Reading a nanobody interface, edit by edit

The surface this nanobody covers is a patchwork of short strands, loops and helices, with greasy side chains lying beside polar and charged ones. It belongs to a pyridoxamine 5'-phosphate oxidase N-terminal domain-containing protein from Cenarchaeum symbiosum. All structures and changes in binding here come from computer prediction, with nothing measured at the bench.

The target sequence is MEEPKPFPKQDRDEFLKKQKLLRLATTCPDGTPHVVPVWYEYANGKINIGTNTGTQKARNVKSCPRAGFCVDEGVDAPGVTAVAGSGSANVILDSNVVRNIENSILSRYPMTNTSTGEILDLTDCIIEITPDKYYSW

The starting nanobody is EVQLVESGGGLVQPGGSLRLSCAASDYTSDIFLTGWYRQAPGKGREFVAAIYRDGRTYYADSVKGRFTISRDNSKNTVYLQMNSLRAEDTAVYYCAAFLDSSPFGVYWGQGTQVTVSS

Predicted starting complex, target first:
């Protein structure tokens, strides 16, 4: 069985910095995988995701501090390019750190015109993934 | 797809009470927060109260002590008990459910009218 070969580190890092959507995999306490799309930032060798402590992905990281990820582009074979992997994960709760990282993440995305109250600023934590295994193709 | 159906609105005198219900027609594990928003004529939609899946609750300052949000998990229903109602509580009340994604997806109900009038 052949594992995908990783990109050279520079090309992998450039791909992760460029892409906009990451599929985050976490493990529920009963072993059930949980997979959702997330906005993210890849910086300093880490993947950062703004989220809320009440979400399943955040609770999953707290109970099982490992996460998987996949970032890709293209839809037609052989035109699909991807970087996937796994790593250790933790939940950052310090409000100043959370705000600073969330602002950096959001700067990568166009703002939406959603007019709602205080509750729509729901980000109260960051999931920080430190990848230790990469696959690419 | 989650559909939210609000009920319990109506006409009530100042100082009275109403209980709003928000029933989910199709519950999913992706919802982490359910809340109530309201919109008065000529104003933007504003937050009222919310309850997390884990039971934590949040309230707007204008309703603290008068409104209570609760959940009946067996019926997939979230309630808003509104006591000591005031004229300024008059609005269309909307239920919202927030999804476990980033950015958070949201489903809205169609709204139920609450009118506080003497």
């Amino acid at each position: 069985m052949e594992e995908p070969k990783p990109f050279p580190k520079q090309d992998r890092d450039e791909f992760l910095k460029k892409q906009k959507l990451l599929r985050l995999a976490t493990t529920c306490p009963d072993g059930t995988p949980h997979v959702v799309p997330v906005w993210y930032e890849y910086a300093n060798g880490k993947i950062n995701i703004g989220t809320n402590t009440g979400t399943q992905k955040a609770r999953n990281v707290k109970s099982c501090p490992r996460a998987g990820f996949c970032v890709d582009e293209g839809v037609d074979a052989p035109g699909v390019t991807a970087v996937a992997g796994s790593g250790s994960a933790n939940v950052i709760l310090d409000s100043n750190v959370v705000r600073n990282i969330e602002n950096s993440i959001l700067s990568r995305y166009p703002m939406t015109n959603t007019s709602t109250g205080e509750i729509l600023d729901l980000t109260d934590c960051i999931i920080e993934i430190t990848p230790d295994k990469y696959y690419s193709w | 797809e989650v559909q939210l159906v609000e009920s319990g609105g109506g006409l009530v005198q100042p100082g009275g009470s109403l209980r709003l219900s928000c029933a989910a027609s199709d519950y999913t594990s992706d919802i982490f927060l359910t809340g109530w928003y309201r919109q008065a004529p000529g104003k933007g939609r504003e937050f009222v109260a919310a309850i997390y899946r884990d039971g934590r609750t949040y309230y707007a300052d204008s309703v603290k002590g008068r409104f209570t949000i609760s959940r009946d998990n067996s019926k997939n229903t979230v309630y808003l008990q509104m006591n000591s109602l005031r004229a300024e509580d008059t609005a269309v009340y909307y239920c919202a459910a927030f999804l476990d994604s980033s950015p958070f997806g949201v489903y809205w109900g169609q709204g139920t009218q609450v009118t506080v009038s003497s």

Numbering runs sequentially along each chain, with no antibody scheme. Edits are always in the binder, and each mutant is compared with the parent, the best design so far.

What happens with S101T/F104L? In CDR3, Ser101 only grazes target Pro37 and Lys57, while Phe104 rests on Thr51, Asn52 and Leu122. Predicted affinity is about the same, and the parent stays. In a shifted pose, Thr101 takes over the phenylalanine's partners and Leu104 moves to target Leu21, Pro37, Val38 and Trp39. Hydrogen bonds are both made and broken, so gains may offset losses.

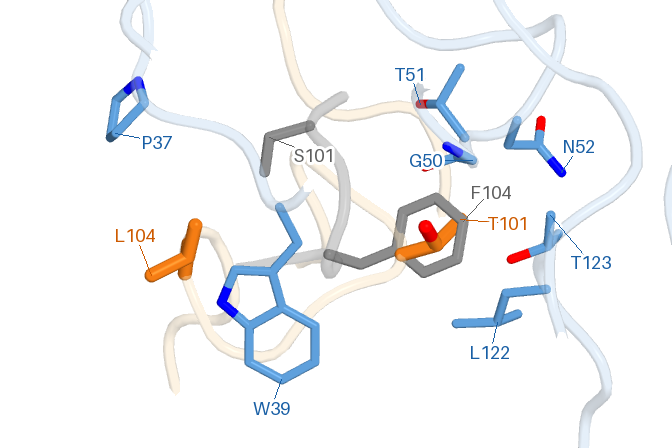
F104L and S101T near target Trp39, Thr51 and Leu122, with the old binder laid onto the new pose, old side chains gray, new ones orange and target residues blue. Each close-up shows one of several predicted models, with close polar atoms joined by dashes; the text goes by what most predictions agree on, which may be fewer bonds.

How does Y52F/L99G/D100E fare? Tyr52 in CDR2 hydrogen-bonds to target Asn52, Leu99 has no stable partner, and Asp100 bonds to target His34 and pairs with Lys57. Predicted affinity is lower. Glu100 keeps the salt bridge, but the hydrogen bonds to His34 and Asn52 disappear. Glycine may also loosen the loop.

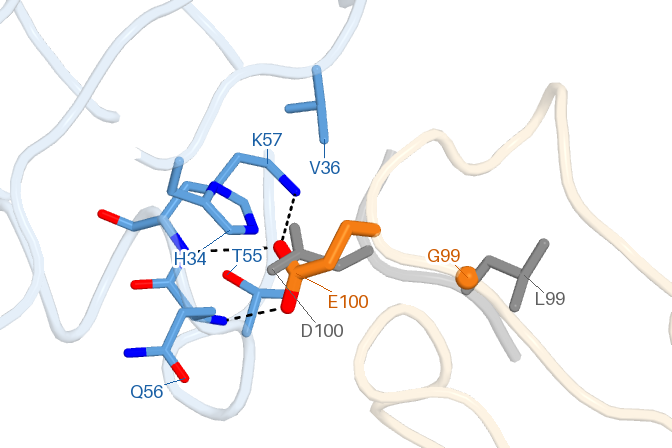
D100E and L99G, with target His34, Gln56 and Lys57.

What about S101Y/P103W/F104N? Ser101 is scarcely engaged, Pro103 lies against target Trp39, and Phe104 covers Thr51, Asn52 and Leu122. This mutant is far inferior by the score. Its placement is too uncertain to read contacts from, though adding two bulky rings while removing a proline could plausibly disrupt CDR3.

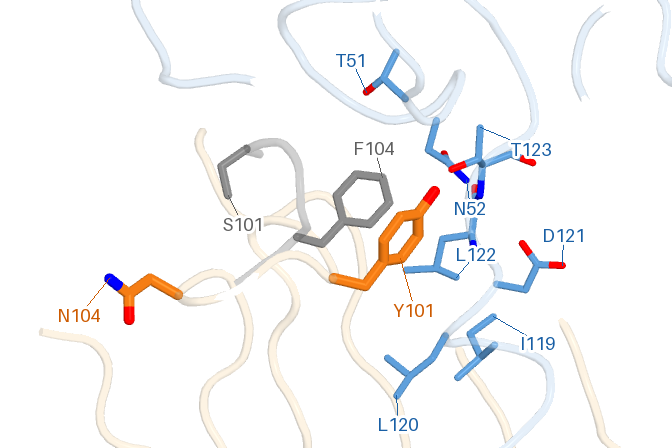
S101Y and F104N laid onto the earlier design's pose, near target Thr51, Asn52 and Leu122.

Where does D30S/F104R lead? Asp30 in CDR1 brushes target His34, and Phe104 again gives up its seat by Leu122. Predicted affinity is lower. Ser30 finds no partner, while Arg104 reaches target Trp39, hydrogen-bonds to Gly50 and Thr123, and pairs with Glu102. These gains perhaps cannot repay the lost packing, including that of binder Tyr37 on target Ile119.

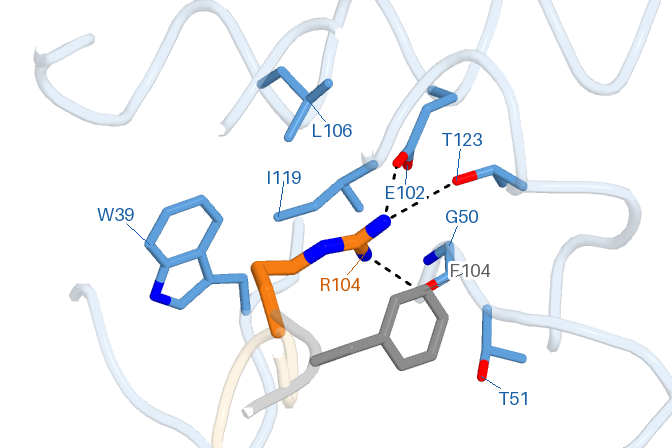
F104R, with target Trp39, Gly50, Glu102 and Thr123.

What does Y58L/S101T/F104L do? It joins the earlier pair of edits, at the lightly engaged Ser101 and well-packed Phe104, to one at CDR2's Tyr58, which has no lasting target contact. Predicted affinity is higher, and this mutant becomes the parent. Thr101 sits on target Thr51 and Leu122, neither new leucine holds a steady contact, and binder Ser29 gains hydrogen bonds to target Gln56 and Arg59. Since the pair alone was neutral, Y58L appears to tip the balance, perhaps by letting the binder settle differently.

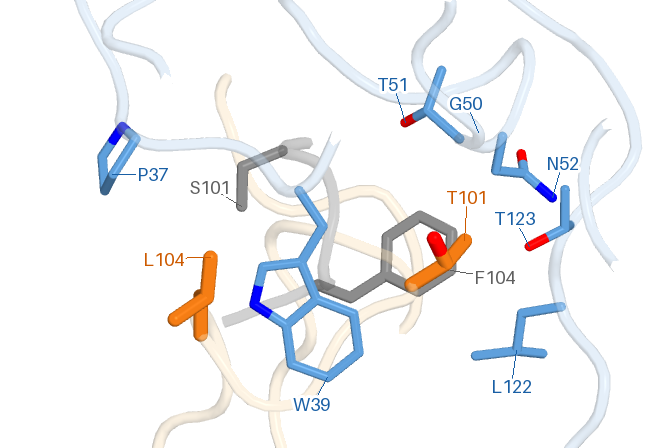
F104L and S101T near target Trp39, Thr51 and Leu122, with the old binder laid onto the new pose.

How does this parent respond to S102F/L104E? Ser102 leans on target Trp39, while Leu104 has no fixed partner. The mutant is inferior by the score. Phe102 skims its neighbors without settling, Glu104 meets Trp39, and the binder's Ser29 loses its new bonds. A large ring may fit poorly here, and a carboxylate is an unlikely match for tryptophan.

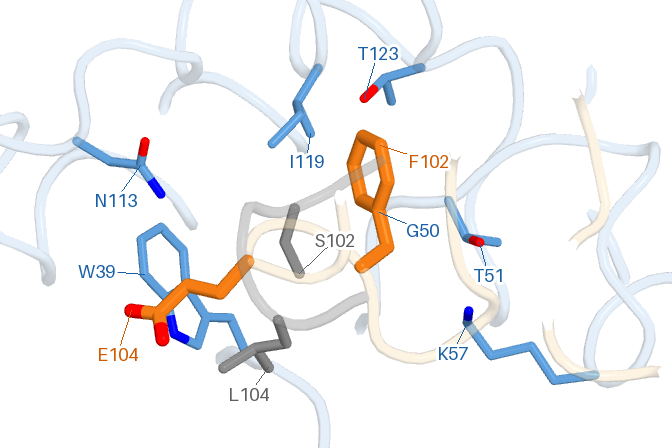
S102F and L104E, with target Trp39, Gly50 and Thr51.

And D100N/L104F? Asp100 forms a salt bridge with target Lys57, and Leu104 is unengaged. Predicted affinity comes out lower. Asn100 only grazes Thr55 and Lys57, and Phe104 finds no steady hold. Losing the charge is the likelier cause, though the edits are not separated.

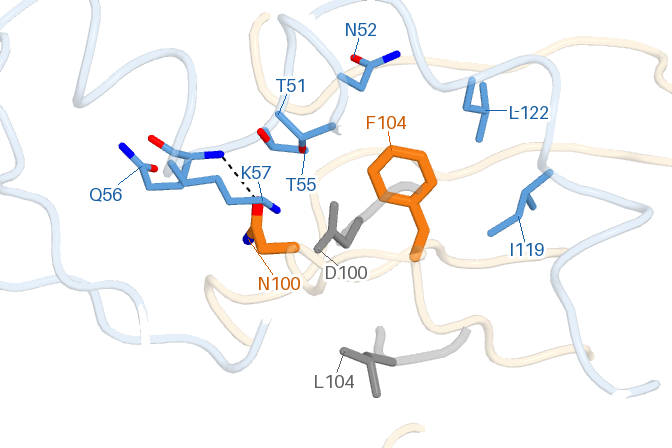
D100N and L104F, with target Thr55, Lys57 and Leu122.

What follows from D30S/Y52F/T101D? Asp30 lightly touches target His34 and Gln56, Tyr52 brushes Asn52 and Leu122, and Thr101 nestles against Thr51 and Leu122. Predicted affinity is much lower. Ser30 loses touch and Phe52 stays marginal, while Asp101 ends up on target Val36 as the pose moves. A charge probably sits badly beside the greasy Leu122.

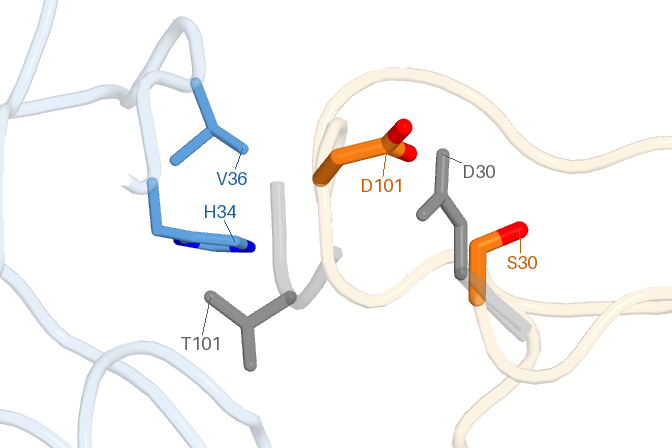
T101D and D30S near target His34 and Val36, with the old binder laid onto the new pose.

What is the effect of Y52L/F98H? Tyr52 makes only glancing contact with target Asn52 and Leu122, and Phe98 in CDR3 rests on Leu122. The mutant is superior by the score, so both edits are carried into a new parent. Leu52 now meets Leu122, and His98 lies against target Thr116 and Ile119. Binder Leu33 also reaches Ile119, and Thr101 hydrogen-bonds to target Thr123. The smaller side chains may together let this helix seat more snugly.

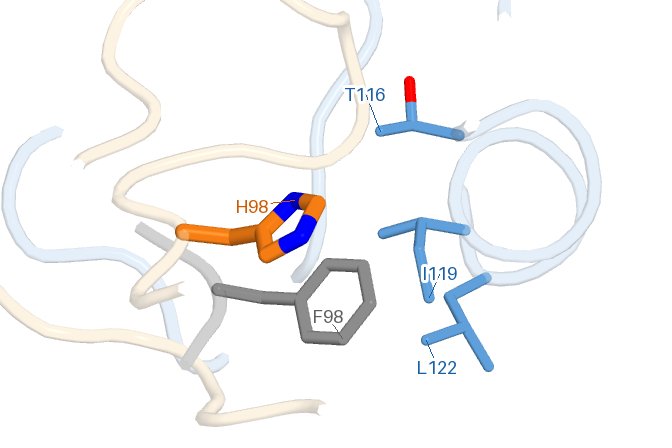
F98H, with target Thr116, Ile119 and Leu122.

How about R53W/L104F? Arg53 in CDR2 lies against target Arg59 despite their like charges, and Leu104 in this parent covers target Leu21, Pro37, Val38 and Trp39. Predicted affinity is lower. Phe104 keeps those partners, while Trp53 moves to target Gly54, which binder Phe32 no longer contacts. Removing an apparent repulsion is not enough, possibly because the new ring displaces useful packing.

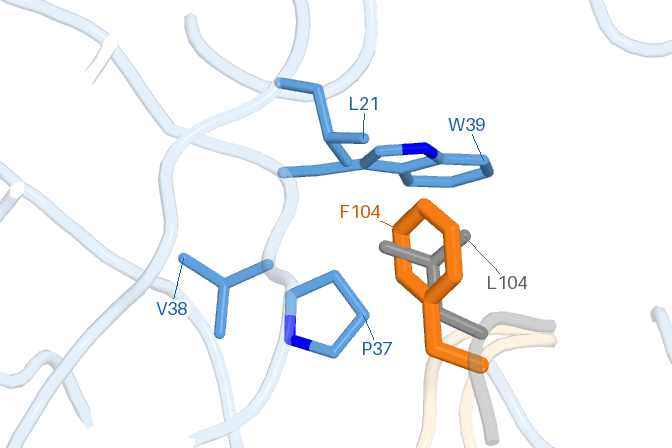
L104F, with target Leu21, Pro37, Val38 and Trp39.

What comes of R53K/T101I/L104I? Arg53 touches target Arg59, Thr101 contacts Leu122 and bonds to Thr123, and Leu104 spans the patch from Leu21 to Trp39. By the score, the mutant is greatly inferior. Lys53 keeps the repulsion without the packing, Ile104 misses Leu21, and Ile101 touches more of the target but has no hydroxyl for Thr123. Even conservative edits can evidently remove details that matter.

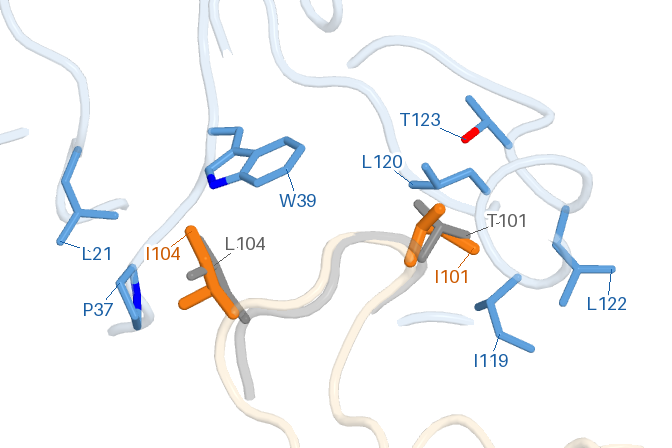
T101I and L104I, with target Leu21, Trp39, Leu122 and Thr123.

Where does L99D/D100E land? Leu99 grazes target Thr55 and Lys57, while Asp100 bonds to Thr51 and pairs with Lys57. Predicted affinity is far lower. Asp99 finds no partner, and Glu100 keeps the salt bridge but not the Thr51 bond. The longer acid may push the binder out of register, since it loses contacts with target Thr116, Ile119 and Leu122.

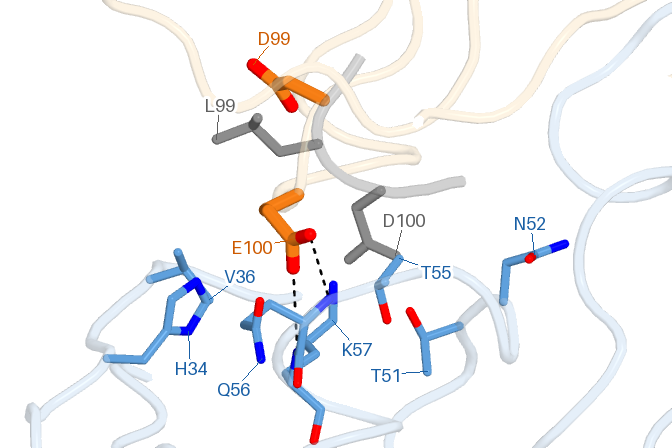
D100E and L99D, with target His34, Thr51, Gln56 and Lys57.

What does D30N/L33R/L99A bring? Asp30 bonds to target His34 and touches Gln56, Leu33 in CDR1 rests on Ile119, and Leu99 skims Thr55 and Lys57. The result is much inferior by the score. Asn30 loses the bond, Ala99 has no stable contact, and Arg33 moves to target Leu122. A charge on this greasy helix face may be what pulls the framework away from target Ser115 and Thr116.

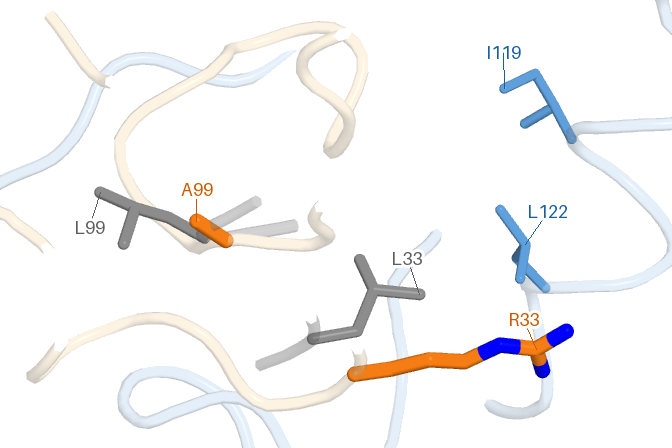
L33R and L99A, with target Ile119 and Leu122.

How does S29F/D30E/L52Q compare? Ser29 and Asp30 hydrogen-bond to target Gln56 and His34 respectively, and Leu52 lies on Leu122. Predicted affinity is essentially unchanged, and the parent is kept. Both bonds go, but Phe29 bonds through its backbone to target Arg59, Glu30 stays against Gln56, and Gln52 still covers Leu122. These positions seem to accept substitute contacts.

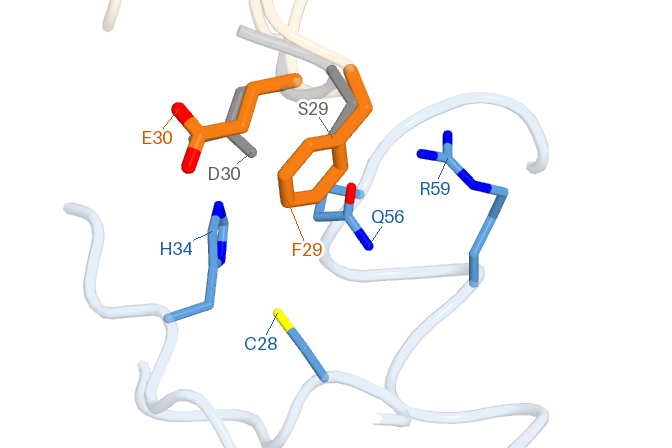
D30E and S29F, with target His34, Gln56 and Arg59.

What happens with R56K/L99Y/S102K? Arg56 in CDR2 brushes target Asn52, Leu99 grazes Thr55 and Lys57, and Ser102 sits against Trp39. Predicted affinity is lower. Lys56 and Tyr99 contribute little contact, but Lys102 forms salt bridges with target Glu102 and Asp121. Making room for it may be costly, as binder Leu33 and Leu52 lose their hold on target Ile119 and Leu122.

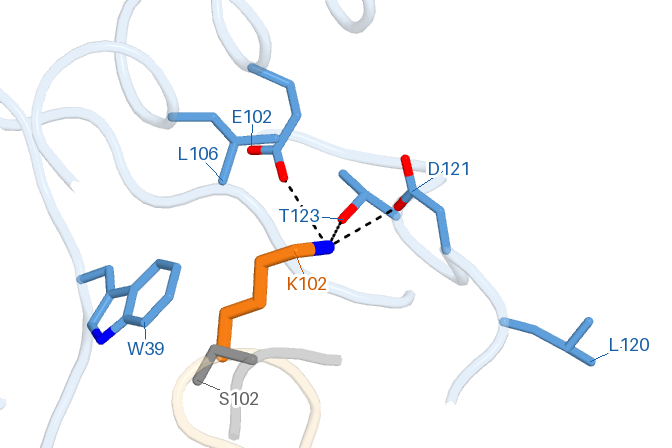
S102K, with target Trp39, Glu102, Asp121 and Thr123.

And S29Y/D100S/L104Y? Ser29 bonds to target Gln56, Asp100 holds Thr51 and Lys57, and Leu104 fills the patch around Trp39. The mutant is far inferior by the score. Tyr29 has no steady partner, Ser100 offers Lys57 only a hydrogen bond, and Tyr104 misses Val38. The lost salt bridge probably contributes, as does the broken bond between binder Thr101 and target Thr123.

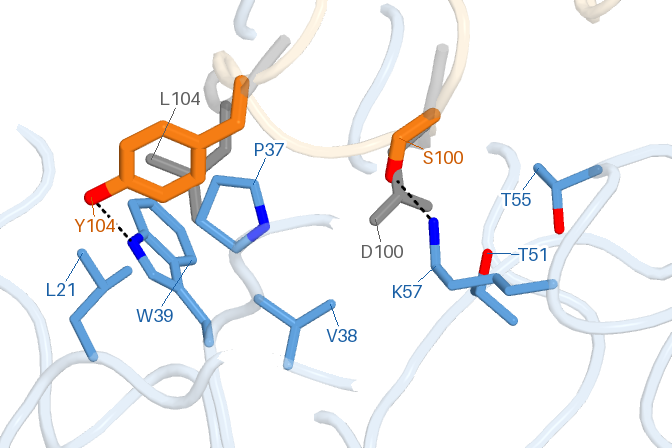
L104Y and D100S, with target Val38, Trp39, Thr51 and Lys57.

The best design overall carries Y52L/Y58L/F98H/S101T/F104L. Its predicted affinity is far higher than the starting nanobody's, and its interface is modelled with confidence.

Its sequence is EVQLVESGGGLVQPGGSLRLSCAASDYTSDIFLTGWYRQAPGKGREFVAAILRDGRTLYADSVKGRFTISRDNSKNTVYLQMNSLRAEDTAVYYCAAHLDTSPLGVYWGQGTQVTVSS

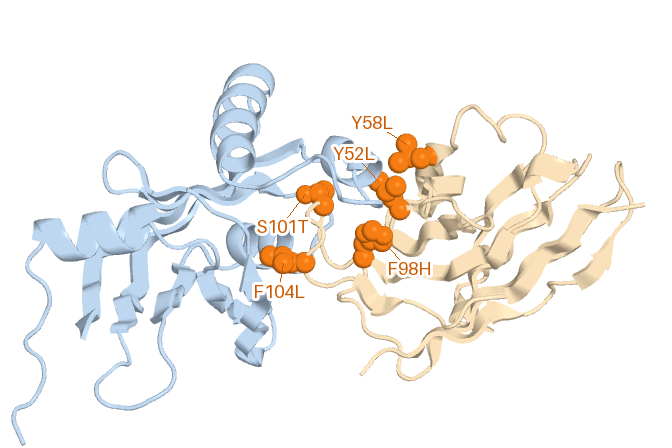
The whole final complex, with the target pale blue, the binder pale orange and side chains that differ from the start as orange spheres.

What does this target want? The predictions favor close packing on its Thr116, Ile119 and Leu122, supplied by binder Phe32, Leu33, Leu52, Leu58, His98 and Thr101, with support from framework Tyr37, Phe47 and Trp108. At 101 they favor a small side chain that can both pack and hydrogen-bond to target Thr123. On the greasy patch around target Trp39, they favor compact Ser102 and Pro103 followed by Leu104. They also favor a short acid at 100, facing target Thr51 and Lys57: every mutant that replaces it is inferior by the score, even with glutamate. The polar contacts of binder positions 29 and 30 look more negotiable.

The predictions disfavor charges at binder positions 33, 101 and 104, bulk at 101 to 103, and new salt bridges that come at the expense of helix packing. Because every mutant carries several edits, these preferences are inferences from the pattern as a whole.